# A nanobody against a histidine phosphatase family protein

Our target is a histidine phosphatase family protein from Planctomycetota.

Here is its sequence: MPRSEDDLMPGTTLWLFRPAETAWDAEQRLRGSTDLPAIEESLAELRQRVARLGDGPEYLYHPADEAAIESARIVASRFACQVRAHRDLADPDFGLLEGLSLSEFERRFESRYAEWIASPLTVIPPEGEPLADARARILDALAEIFDRHPGKRIGIVLHVTALGIVRDALARGDGSRLWERVEGRTWCTQYTLPSDAALLLGD

And here is the starting nanobody, numbered sequentially along the chain: QLQLVESGGGLVQAGGSMRLSCAASGSIIGDRMGWHRQAPGKQRELVAAIQNEYTLYDDSVKGRFTISRDNTKNTVYLQMNSLKVEDTAVYYCARWVRRGRIKNLYWGQGTQVTVSS

Every structure and outcome that follows is a computed prediction, and none has been tested at the bench.

## The CDR3 and CDR2 loops

We begin with three swaps in the binder's CDR3: R98Y, R101L and L105Q. In this variant, predicted recognition of the target is far poorer. R98 trades its salt bridge with target D93 for a hydrogen bond and packing, while leucine at 101 gives up salt bridges to target D88 and E129. Position 105 only grazes the surface either way. Losing charge pairs may hurt, but we can't divide the blame. The starting design remains the parent, the best so far, on which we build.

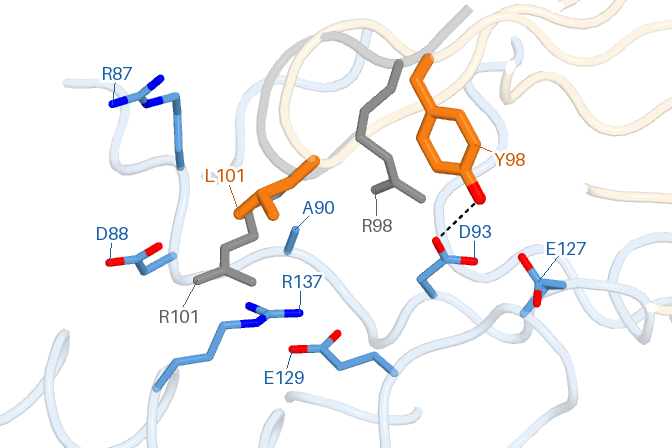
R101L and R98Y near target D88, D93 and E129, with old side chains in gray, new ones in orange and target residues in blue. Each close-up shows one of several predicted models, with close polar atoms joined by dashes; a bond that most other predictions lack is treated as absent in the text.

Next comes L56F, in CDR2. The prediction places it about level with the parent. Leucine rests against target L100, and the larger ring also reaches target R108 and F109. That extra contact brings no clear advantage, so we keep leucine.

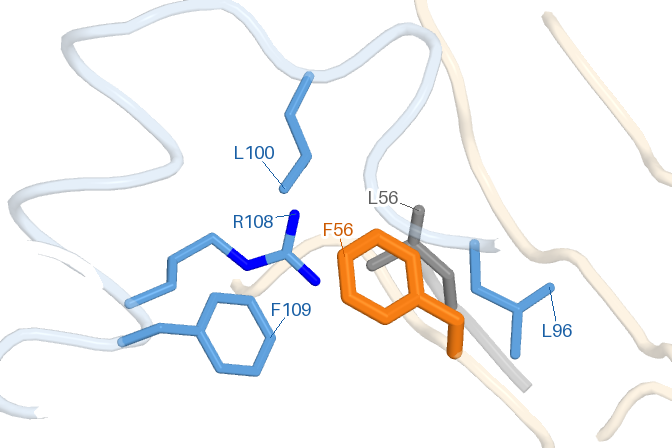
L56F beside target L96, L100, R108 and F109.

Back in CDR3, K103I makes little difference to predicted binding. Lysine forms salt bridges with target D93 and E98, while its backbone hydrogen-bonds to the backbone of target S33 and D35. Isoleucine keeps that backbone pairing, and the binder's R32 picks up both salt bridges, which may explain why the charge isn't missed. K103 stays.

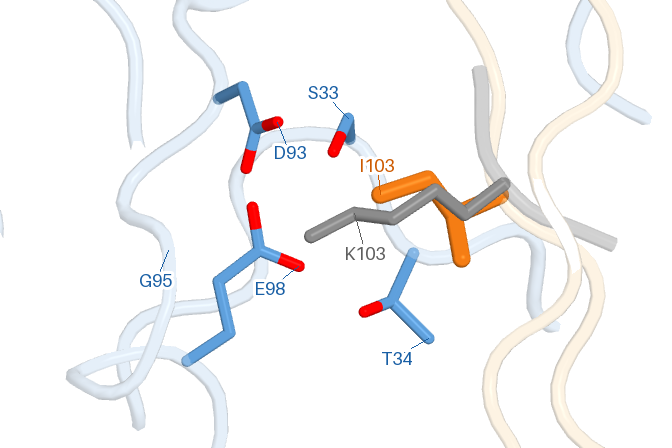
K103I with target S33, D93 and E98.

Move one position back, to I102G. Modelled recognition is poorer. Isoleucine lies against target D35 and D65, whereas glycine merely brushes target S33. The likely cost is lost packing, perhaps with a floppier loop. Notice that even acidic residues offer a surface for a hydrocarbon side chain to lean on.

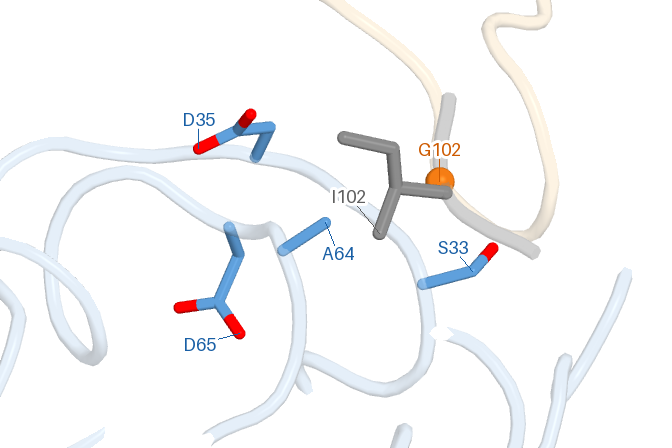
I102G with target S33, D35, A64 and D65.

This round combines Q51K, D58W and R101D, and the computed ranking puts it below the parent. Lysine at 51 keeps contact with target E127 but loses target L96. Tryptophan at 58 replaces a like-charge approach to target E104 with a hydrogen bond, and adds packing. Aspartate at 101 loses both salt bridges and sets a negative charge beside target D88. That repulsion is a plausible cost, though it isn't tested alone. The parent is unchanged.

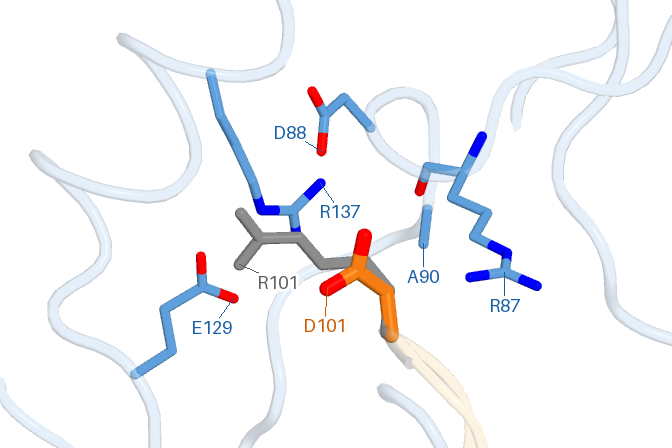
R101D among target R87, D88, E129 and R137.

## CDR1 and the neighbouring loops

Now take R32S, in CDR1. In this binder, the swap is predicted to boost binding. Arginine hydrogen-bonds to the backbone of target G95 and E98; serine makes only glancing contact with target L96. Elsewhere, binder R44 gains a backbone hydrogen bond to target R29, and binder L105 settles against target W24. The local contacts don't explain the gain, though a small shift in seating might. The S32 variant becomes the parent.

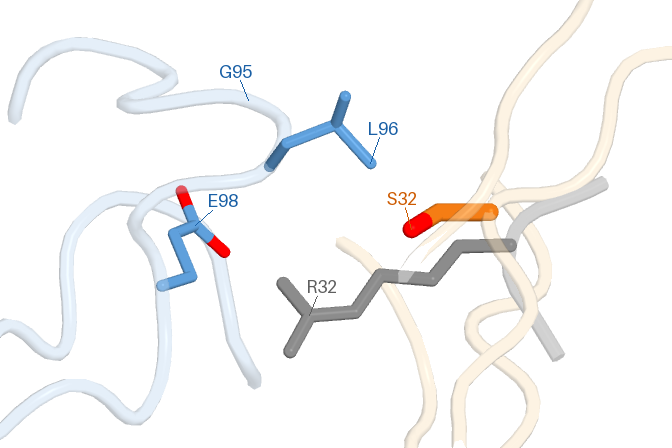
R32S beside target G95, L96 and E98.

On this new parent we try I102L, and predicted recognition is intact. Leucine covers target D35 and D65, as isoleucine does, and adds target A64. Set beside the glycine result, this suggests that hydrocarbon bulk matters more here than where the side chain branches. The parent keeps isoleucine.

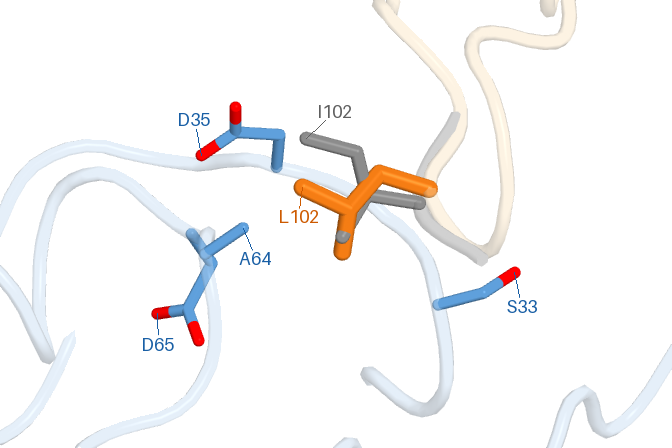
I102L with target D35, A64 and D65.

Over in CDR2, Y57L comes out roughly level with the parent in the calculation. In this parent the tyrosine only skims target F109, and leucine has no lasting contact at all. There seems to be little to lose, and the swap isn't carried forward.

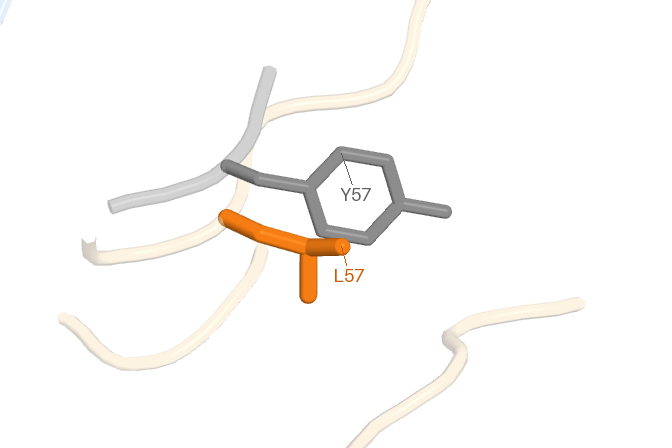
Y57L, with no target residue near enough to be drawn.

What about K103Y? In this binder, it reduces predicted binding. The backbone pairing with target S33 and D35 survives, and the ring lies against target S33, D93 and E98, with a hydrogen bond to D93. But both of lysine's salt bridges go. When isoleucine removes them, binder R32 steps in; here position 32 is serine, so the two acids are probably left short of a positive partner. We keep the parent.

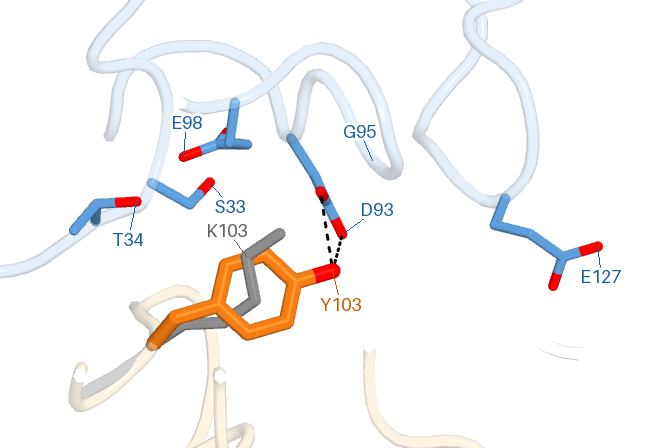
K103Y among target S33, D93, G95 and E98.

The next round brings S32R, I102L and K103Y together. In this variant, predicted recognition is better. The restored arginine forms salt bridges with target D93 and E98, hydrogen-bonds to the backbone of target G95 and E127, and lies along target G95 and L96. L102 adds target A64, and Y103 holds the backbone pairing, although binder R98 loses its salt bridge to target D93.

So the same tyrosine appears in a loss and then in a gain. Since I102L alone is neutral, a reasonable inference is that positions 32 and 103 are coupled, with tyrosine acceptable once arginine serves the acids. All three swaps pass into the new parent.

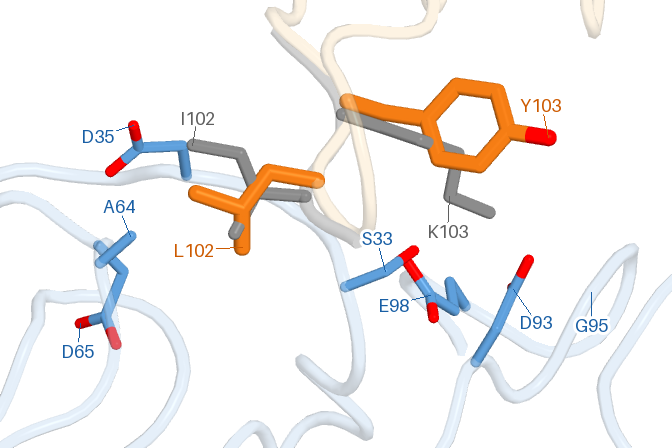
K103Y and I102L with target S33, D35, D65, D93 and E98.

Now we make W96T, R101Y and Y103H, all in CDR3. The prediction places this variant far below the parent. Tryptophan both touches and hydrogen-bonds to target T34, while threonine makes no stable contact. Tyrosine at 101 leans on target R87 and gives up the salt bridges to target D88 and E129. Histidine at 103 retains the backbone pairing. Two sets of contacts vanish at once, so we can't say which matters more, and none of the swaps is kept.

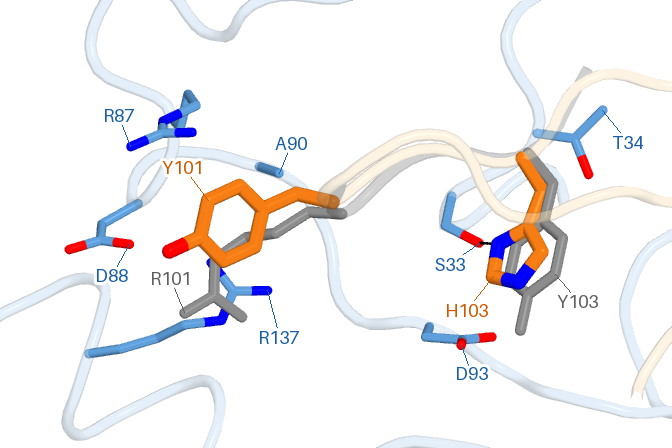
R101Y and Y103H near target S33, T34, R87 and D88.

## Around target E127, D93 and D88

Returning to CDR2, Y54T boosts predicted binding. Tyrosine simply rests against target E127. Threonine keeps that contact, adds a hydrogen bond to it, and touches target L96; binder L46 also gains a backbone hydrogen bond to target E104. A short side chain bearing both a hydroxyl and a methyl seems well suited to an acid with a leucine beside it. T54 joins the parent.

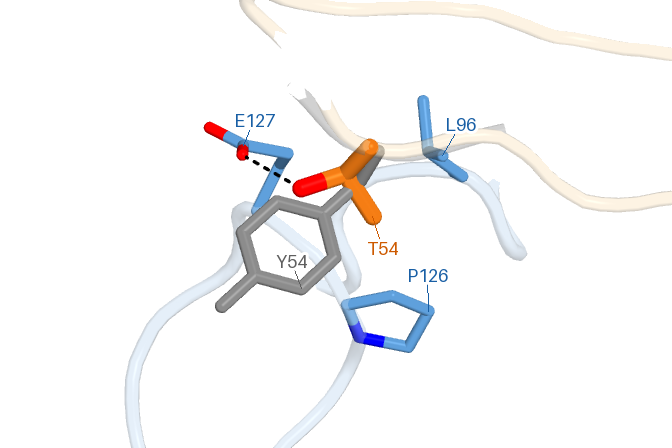
Y54T against target L96, P126 and E127.

In the Y103R variant, modelled recognition is essentially unchanged. Arginine adds a salt bridge to target D93 and keeps the backbone hydrogen bonds to target S33 and D35, as every residue tried here does. With binder R32 already engaging that acid, another positive charge apparently adds little. Tyrosine stays.

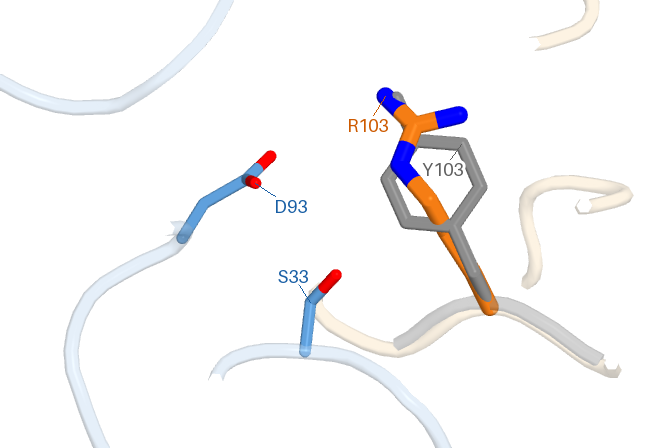
Y103R with target S33 and D93.

Then come T54Y, T55V and N104K, which together rank below the parent in the prediction. Tyrosine at 54 gives up the hydrogen bond to target E127 and the contact with target L96. Positions 55 and 104 hardly reach the target before or after, though binder R99 loses a salt bridge to target D35. We have compared tyrosine and threonine at 54 on their own, so that reversal probably accounts for at least part of the drop. The parent stands.

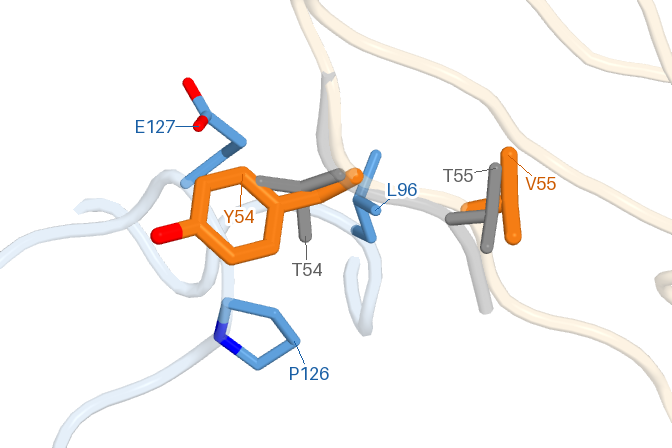
T54Y and T55V near target L96, P126 and E127.

Now consider R101G by itself. In this binder, it leaves predicted binding about where it is. Arginine forms salt bridges with target D88 and E129, but also sits near the positive charge of target R137. Glycine loses all of this and just grazes target S33. Perhaps attraction and repulsion partly cancel. We keep arginine, but should be wary of blaming position 101 for the earlier combined losses.

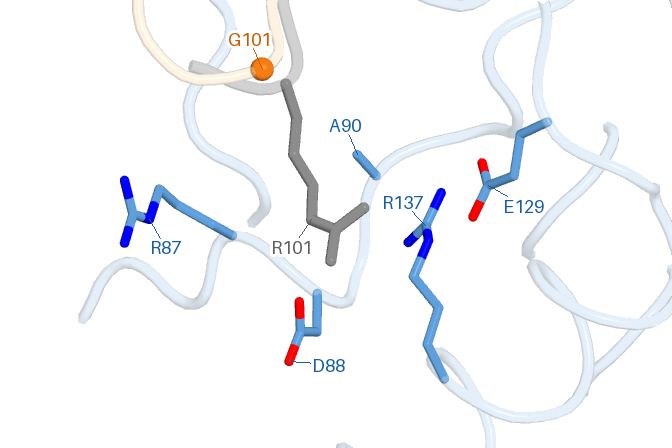
R101G among target D88, E129 and R137.

With N52K, in CDR2, predicted recognition holds steady. Asparagine hydrogen-bonds to target E127; lysine stays in contact but forms neither that bond nor a salt bridge. Placing opposite charges close together doesn't guarantee that they pair. The parent retains N52.

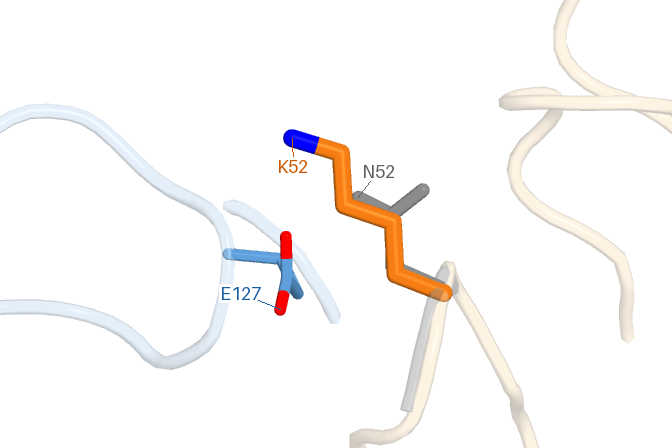
N52K beside target E127.

This round combines R32E, N52M and R101K. The computed ranking puts it far below the parent. Glutamate at 32 loses the salt bridges to target D93 and E98 and both hydrogen bonds to the target backbone, keeping only contact with target L96. Methionine at 52 scarcely reaches target E127, and lysine at 101 pairs with target D88 but no longer E129. Since positions 52 and 101 each tolerate a different single swap, the charge reversal at 32 is the leading suspect, though it isn't isolated.

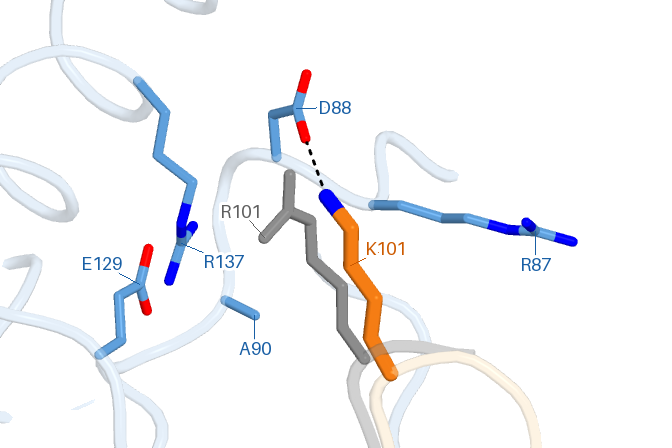
R101K with target D88, E129 and R137.

## The interface as a whole

The best design in the series is the parent we have carried since the Y54T round. It differs from the start by Y54T, I102L and K103Y, ranks far above it in the predictions, and has a confidently modelled interface.

Here is its sequence: QLQLVESGGGLVQAGGSMRLSCAASGSIIGDRMGWHRQAPGKQRELVAAIQNETTLYDDSVKGRFTISRDNTKNTVYLQMNSLKVEDTAVYYCARWVRRGRLYNLYWGQGTQVTVSS

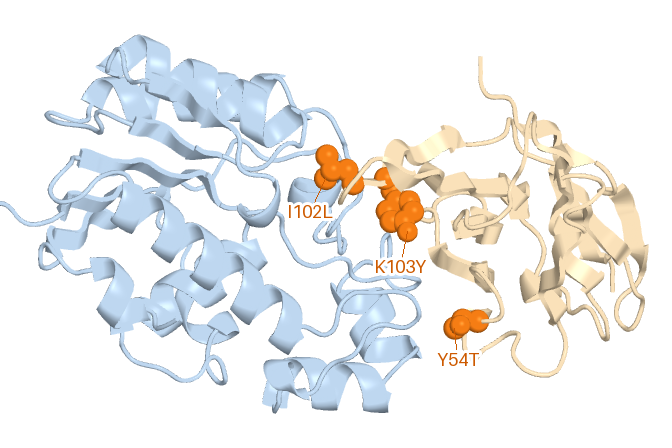
The final complex, with the target in pale blue, the binder in pale orange and side chains that differ from the start as orange spheres.

So what does this target want? The predictions favor a positive partner for target D93 and E98, supplied in the best design by binder R32 alongside tyrosine at 103. Choose those two positions together, because serine beats arginine at 32 when 103 is lysine. Position 103 pairs through its backbone with target S33 and D35, and accepts several side chains when R32 is present.

They also favor leucine or isoleucine at 102, against target D35 and D65, and a compact hydrogen-bonding threonine at 54, beside target L96 and E127. Binder W96, on target W24 and T34, is prudent to keep, though it is never changed alone. Positions 52, 56, 57 and 101 each tolerate the single swap tried.

What the predictions discourage is glycine at 102, tyrosine at 54, tyrosine at 103 when position 32 is serine, and probably any acidic side chain facing the target's acidic loops.